Designing a minibinder against CutA

The target was the bacterial divalent-cation tolerance protein CutA: MILVATTTPDRATADAIAAALVEQRLAACVQISGPITSVYRWEGAVETGQEWLCTAKTTAERWLEVERLVTELHPYETPELIATPITHASPVYAEWLREQVAESAGRSR

The starting binder was: GELSEEERRRLQEREAEEAAREFKARIRRVREIAEALGDSEETRAAEREAYRELYADFRAAVRAILGVRR

In silico complex, binder last:
């Protein structure tokens, strides 16, 4: 299981990414946090701006599909899109997560 | 007169919200149609292509609305 993080320039884009991931069973859930403050270097200068953070819970088997969807949907040329392993999860939650992103079982739930 | 920085930001936010609402509705519609047609390789391929078109349309709209240069 993995936690996937991406940041967006506006709340509506975060809503769109979250909805697309859940609707297509590529993530079990997505939390949207924001506004957050981002500090980054752009064209030689350090900039500060507001962004929204999406944190998606899914499986490693879904990573390439998640990456494709976010890359095609995201307005940035080089969006933040990273994954970290979920090393521990409660058994009930882990079972639910896998059920939400399973292709063969997802329609009935 | 010219829009203030705050007024321009509010307009951009409202336009992006509308784009996101339309996108979410179209994504649901594609899924509903695919479910009604039944599971086949042809249906899955058409579904994937329809999603990619919707992603590209949304991305282009938001880039234009926000003036994204990154």
């Amino acid at each position: 299981m993995i936690l996937v993080a991406t940041t967006t320039p506006d709340r509506a884009t975060a809503d769109a990414i979250a909805a697309a991931l859940v609707e297509q069973r590529l993530a079990a859930c997505v939390q949207i946090s924001g506004p957050i403050t981002s500090v980054y270097r752009w064209e030689g200068a350090v900039e500060t701006g507001q962004e929204w953070l999406c944190t998606a819970k899914t499986t490693a088997e879904r990573w390439l599909e998640v990456e494709r969807l976010v890359t095609e949907l995201h307005p940035y040329e080089t969006p933040e899109l990273i994954a970290t392993p979920i090393t521990h999860a409660s058994p009930v939650y882990a079972e639910w997560l896998r059920e939400q992103v399973a292709e063969s079982a997802g329609r009935s739930r | 007169g010219e829009l203030s920085e705050e007024e321009r930001r509010r307009l951009q936010e409202r336009e992006a919200e509308e784009a996101a609402r339309e996108f979410k509705a179209r994504i649901r519609r594609v899924r509903e149609i695919a479910e009604a047609l039944g599971d086949s390789e042809e249906t899955r391929a058409a579904e994937r292509e329809a999603y990619r078109e919707l992603y590209a349309d949304f991305r282009a709209a938001v880039r234009a609305i926000l003036g994204v240069r990154r």

Every structure described here, and every gain, loss or neutral effect, was estimated by computation rather than measured.

Mutant 1. The binder swaps V62A, R63H and L66E scored far below the starting design, which served as the reference. In helix 2, V62 and R63 had rested against target P75, with R63 also hydrogen-bonding to its backbone and pairing with target E77. The replacements gave up nearly all of this. L66 had covered target P9 and D10, whereas glutamate put a negative charge beside D10. Lost packing and repulsion probably both contributed.

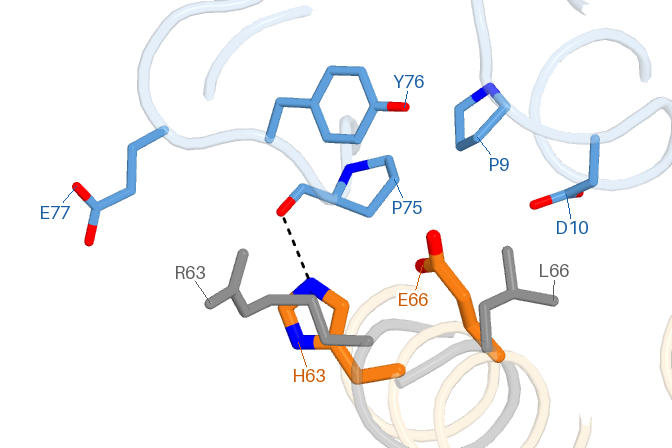
R63H and L66E near target P9, D10, P75 and E77, with old side chains gray, new ones orange and target residues blue. These views use one predicted model apiece and draw its polar contacts as dashes; the text goes by what most predictions agree on, which may be fewer bonds.

Mutant 2. R31M, V62I and R70Q were predicted to be tolerated, with no gain, and were not kept. Methionine replaced a salt bridge to target E23 with packing, and isoleucine still met target P75. Glutamine lost the arginine's contacts with target Y40, W42 and E51, but retained packing against Y76 and the backbone hydrogen bond to E77. The long reach of binder R70 therefore seemed dispensable here.

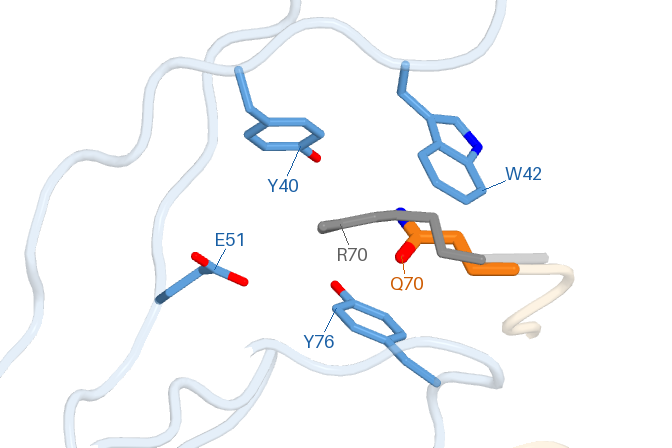
R70Q beside target Y40, W42, E51 and Y76.

Mutant 3. With R28K, Y55T and R59H, computed binding went down. Lysine only grazed target E23. Threonine kept target E72 and L73 but lacked the tyrosine's reach to L69 and Q24. Histidine still hydrogen-bonded to the target backbone, yet lost the salt bridge to E77 and the packing on L73 and H74. Shortening all three side chains plausibly thinned the interface.

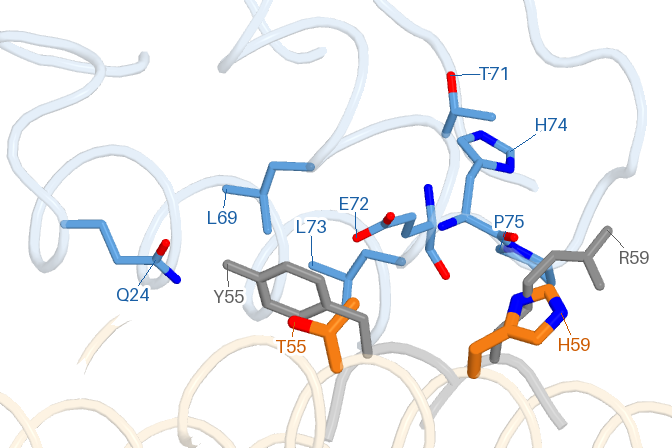
R59H and Y55T with target Q24, L69, E72, L73 and H74.

Mutant 4. A20L, Y55R and V62I ranked level with the reference, which stayed. Leucine extended the alanine's contact with target A12 to D15 and A16, and isoleucine again held target P75. Arginine preserved the tyrosine's packing and its hydrogen bond to target Q24, adding a salt bridge to E72. These gains may have been offset when binder K24 left target A19 and binder R70 lost target E51.

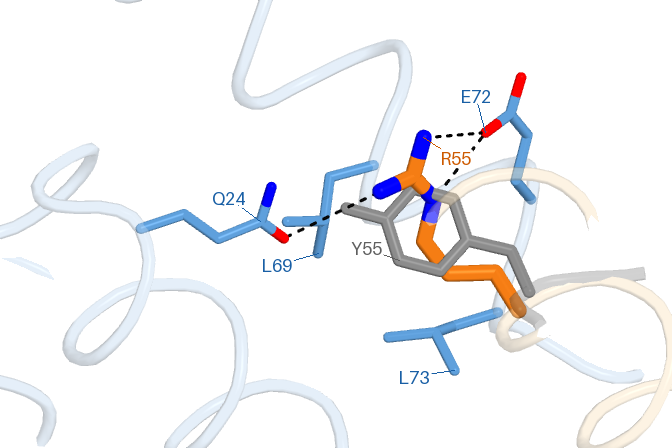
Y55R among target Q24, L69, E72 and L73.

Mutant 5. A20P, I27Y and R69H were computed to be strongly unfavorable. Proline still touched target A12, but it lacks a backbone NH and may have strained helix 1. Tyrosine kept the isoleucine's contact with target E23 and reached target A20 and Q24, while binder F23 lost the former and binder Y55 its hydrogen bond to the latter. Histidine gave up only a marginal contact with target W42.

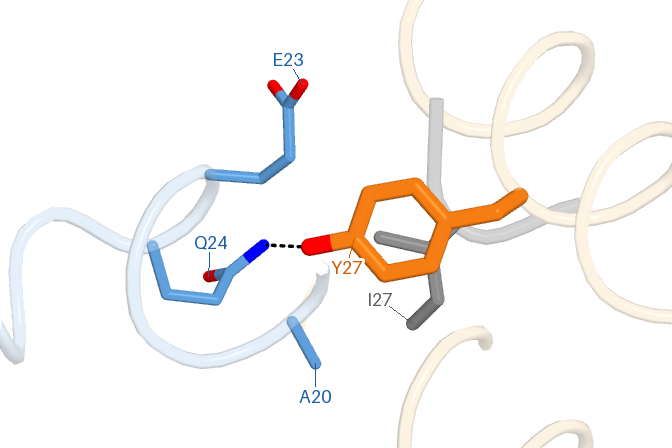
I27Y against target A20, E23 and Q24.

Mutant 6. A20L, R28Y and R52A left computed binding about unchanged and were not carried forward. Leucine again spread over target A12, D15 and A16, while tyrosine lost target E23 and alanine scarcely reached E72. The hydrogen bond from binder Y55 to target Q24 also disappeared. Either these contacts mattered little or the added packing compensated.

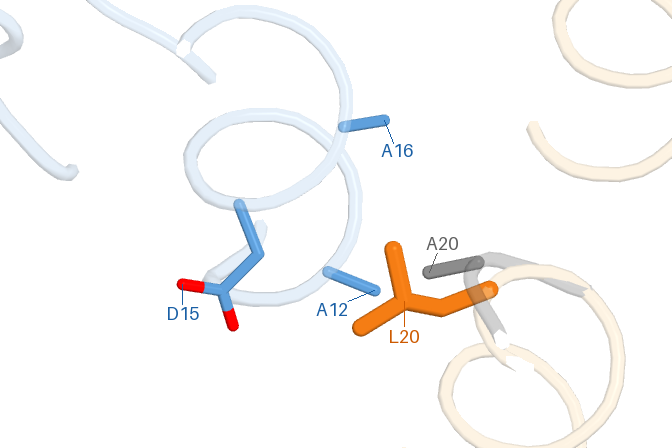
A20L beside target A12, D15 and A16.

Mutant 7. The pair R28E and L66F ranked lower than the reference. Unlike arginine, glutamate made no lasting contact with target E23, as might be expected of two acids. Phenylalanine touched target D10 but lost P9, suggesting that leucine fitted this loop better. New hydrogen bonds elsewhere, including one from binder R9 to the backbone of target P9, did not make up the difference.

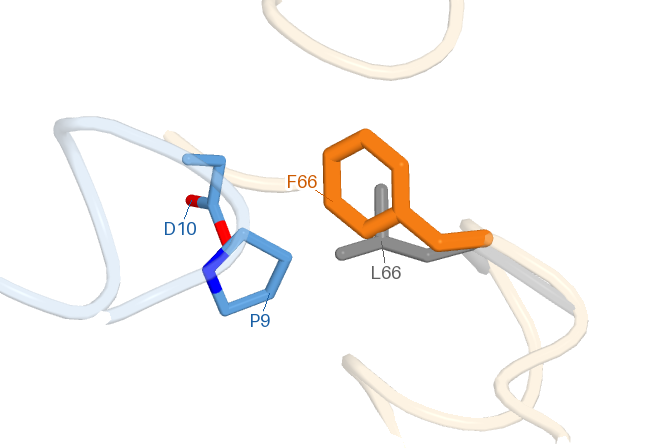
L66F next to target P9 and D10.

Mutant 8. Y51F, R52Q and L66E were predicted to be damaging. Phenylalanine preserved the packing on target Q24. Glutamine removed a positive charge near target R68 but loosened the contact with E72. Glutamate again abandoned target P9 and sat against the acidic D10, making L66E a likely cause, although it was never tested alone.

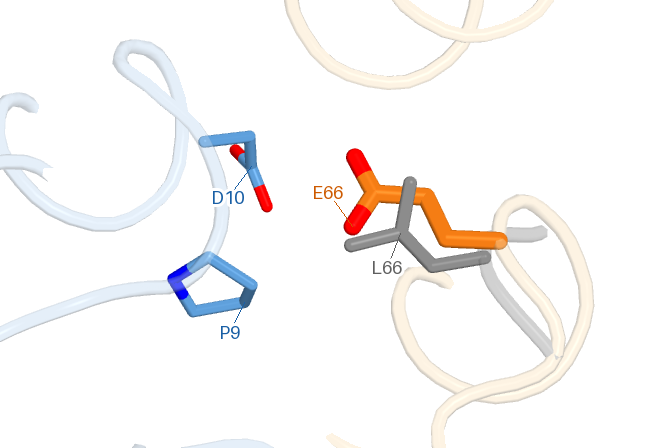
L66E next to target P9 and D10.

Mutant 9. Computed binding went down sharply with A20I, R28Y and F58M. Isoleucine added target T13 to the contact with A12, and tyrosine again lost target E23. Binder F58 had spanned target T13, A16 and L73, but methionine reached only L73, and binder F23 also lost its packing on target A16, A20 and L73. Since R28Y had appeared in a tolerated mutant, disruption of this hydrophobic cluster was the likelier explanation.

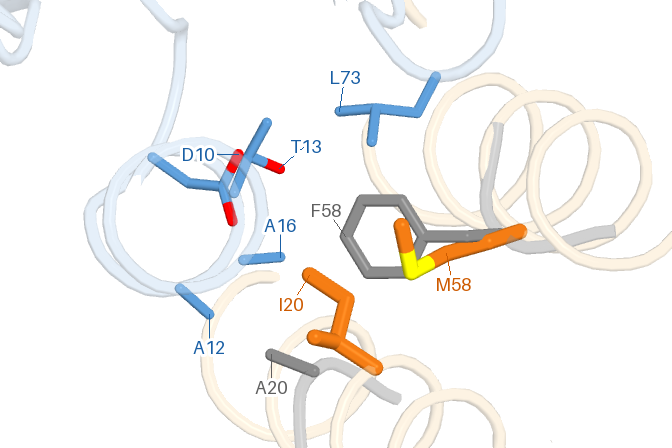
F58M and A20I with target A12, T13, A16 and L73.

Mutant 10. A16H with F58Y scored far below the reference. Where alanine had hardly reached the target, histidine hydrogen-bonded to D10 and lay against A12 and T13. Tyrosine, however, lost target T13, and binder A20, F23 and K24 each lost a contact. The bulkier histidine may have displaced helix 1, or the added hydroxyl may have suited the largely nonpolar patch poorly.

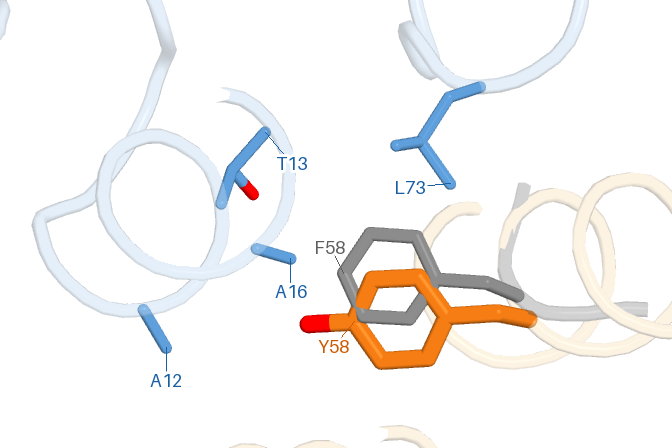
F58Y among target A12, T13, A16 and L73.

Mutant 11. I27M and R31L were predicted to be advantageous, and this mutant became the reference. Isoleucine had touched only target E23, whereas the longer, flexible methionine lay across A19, A20, E23 and Q24. Leucine exchanged the salt bridge to target E23 for packing. Broader nonpolar coverage of this target helix probably helped, though neither swap could be credited separately.

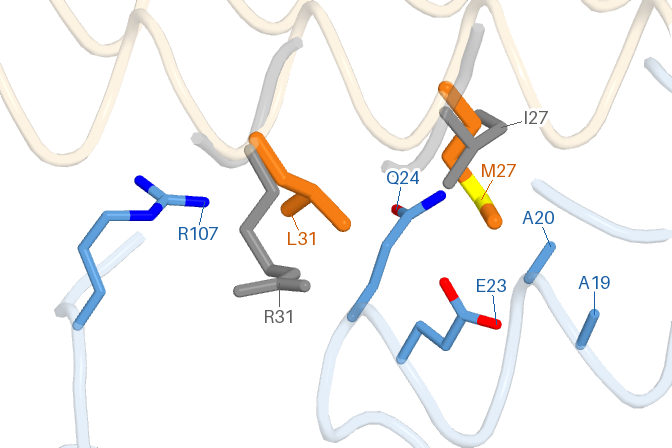
I27M and R31L along target A19, A20, E23 and Q24.

Mutant 12. With A16S, Y51L and A61D added, computed binding went up, and all three joined the reference. Serine turned the alanine's glancing contact with target D10 into a hydrogen bond, with little added bulk. Leucine largely withdrew from target Q24, which binder L31 now touched in place of M27. Neither alanine nor aspartate at binder position 61 held the target, so the contacts did not reveal that swap's role. The serine bond was a plausible but unproven source of the gain.

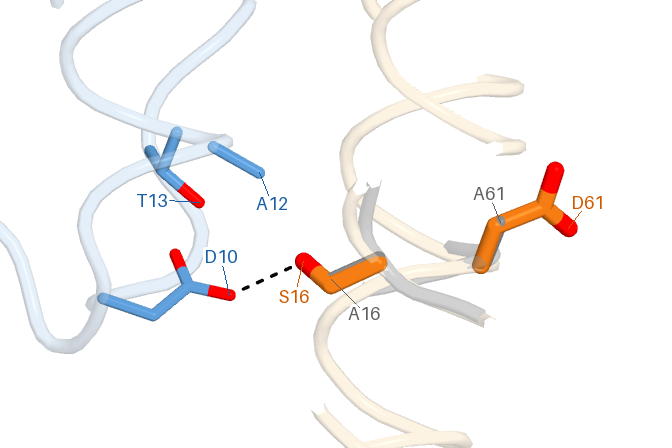
A16S and A61D with target D10, A12 and T13.

Mutant 13. A20L, R28M and G38A ranked far lower than the new reference. No reliable bound arrangement emerged, so the new contacts were unknown. Binder A20 had touched target A12, and binder R28 had formed a salt bridge with target E23 that methionine could not make. G38 lay in a binder loop without a lasting target contact, where alanine might have hindered the turn.

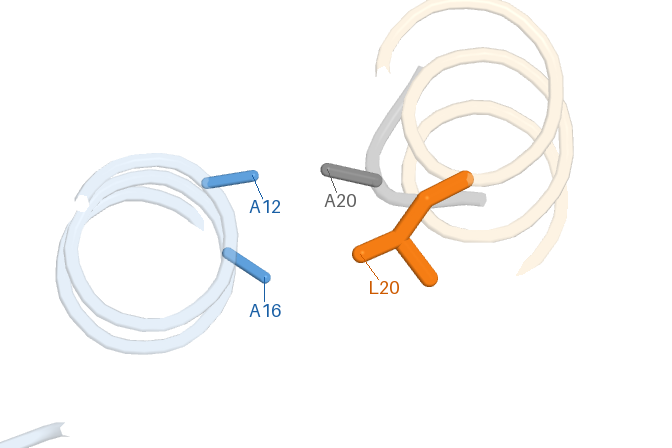
A20L near target A12 and A16, with the mutant laid onto the reference pose.

Mutant 14. K24I, M27I and Y55K were computed to be highly unfavorable, and the binder could not be placed with confidence. The old side chains had covered target A19, A20 and E23 on one helix and L69, E72 and L73 on another. Branched isoleucines and a ringless lysine may have weakened both patches at once.

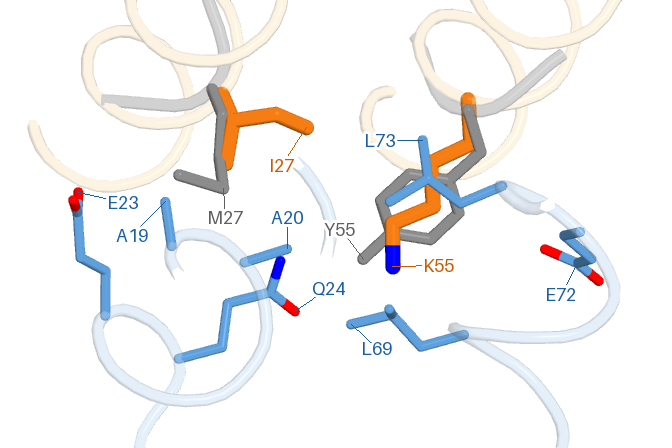
Y55K and M27I laid onto the reference pose, near target A20, E23, Q24, E72 and L73.

Mutant 15. L31W, V68A and R69L scored below the reference. Tryptophan left target E23 and Q24 for R107 and R109, and binder M27 and R28 lost E23 as well. Alanine released target P75 and Y76, but the neighboring new leucine took them over. With that patch still covered, the losses around target E23 seemed the likelier cause.

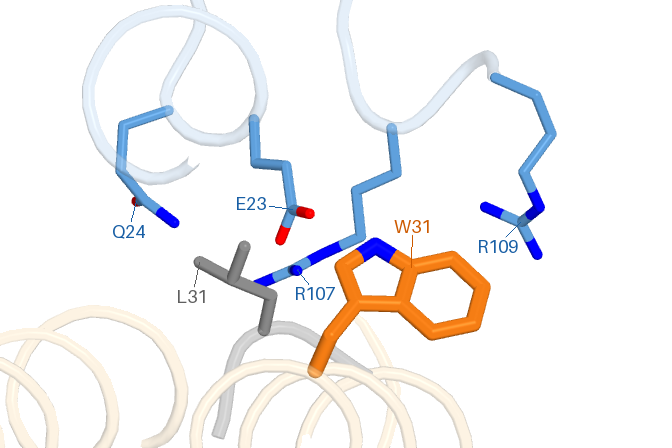
L31W with target E23, Q24, R107 and R109.

Mutant 16. F23Q, R28D and Y55H were predicted to be severely damaging, and no trustworthy model of the complex resulted. Polar glutamine replaced a ring that had covered target A16, A20 and L73. Aspartate reversed the charge facing target E23, and histidine offered less surface than tyrosine to target L69, E72 and L73. Any of these could have contributed.

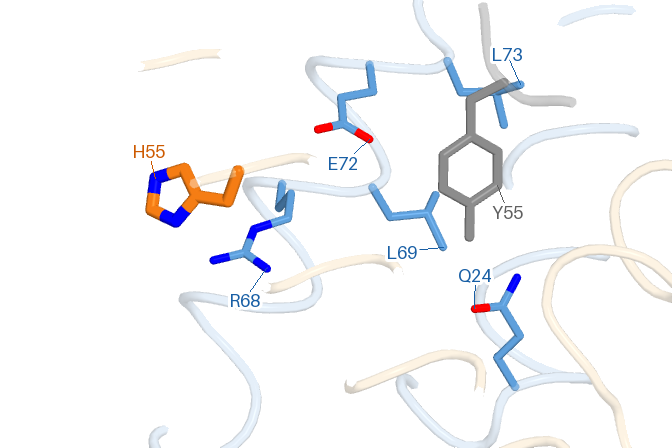
Y55H laid onto the reference pose, beside target Q24, L69, E72 and L73.

Mutant 17. F58L, R59L and R63Y sent computed binding far down, leaving the binder's position uncertain. The swaps removed the ring against target T13, A16 and L73, together with both arginines that had hydrogen-bonded to the target backbone from H74 to Y76. A leucine side chain cannot make such bonds or pair with target E77, so packing and polar anchoring probably suffered together.

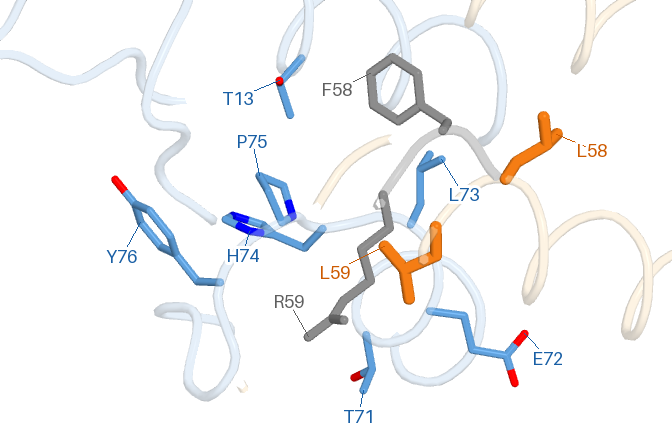
R59L and F58L laid onto the reference pose, near target T13, L73, H74, P75 and Y76.

The best design was mutant 12, which carried A16S, I27M, R31L, Y51L and A61D. It ranked far higher than the start, and its interface was predicted with confidence.

Its sequence was: GELSEEERRRLQERESEEAAREFKARMRRVLEIAEALGDSEETRAAEREALRELYADFRADVRAILGVRR

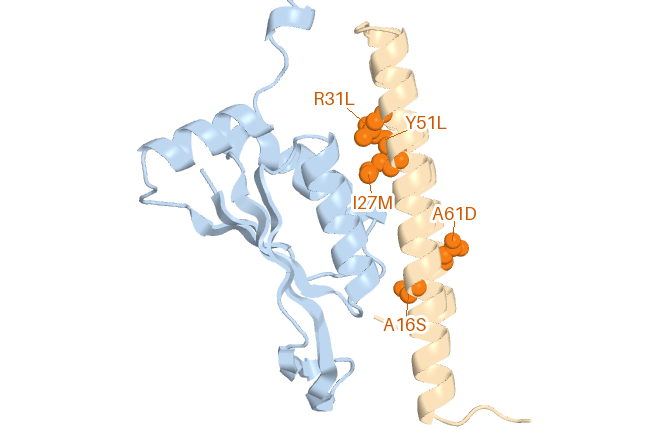
The final complex, with the target pale blue, the binder pale orange and side chains that differ from the start as orange spheres.

The predictions favored a hydrophobic center, with binder F23 and F58 over target A16 and L73. Beside it, binder position 55 appeared to need a large side chain spanning target L69, E72 and L73. Tyrosine served, and arginine was tolerated in one combination. Along binder helix 1, the favored set was a small hydrogen-bond donor at 16 facing target D10, with methionine at 27 and leucine at 31 against target A20, E23 and Q24.

At the target loop from H74 to E77, the predictions favored binder arginines at 59 and 63 for backbone hydrogen bonds, and valine or isoleucine at 62 against target P75. Binder L66 suited target P9 and D10, while binder positions 52 and 70 seemed more permissive.

The swaps to avoid, judged only from combinations, were replacements of binder F23, F58, R59 or R63, acids at 28 or 66 facing the target's own acids, proline within helix 1, and tryptophan at 31.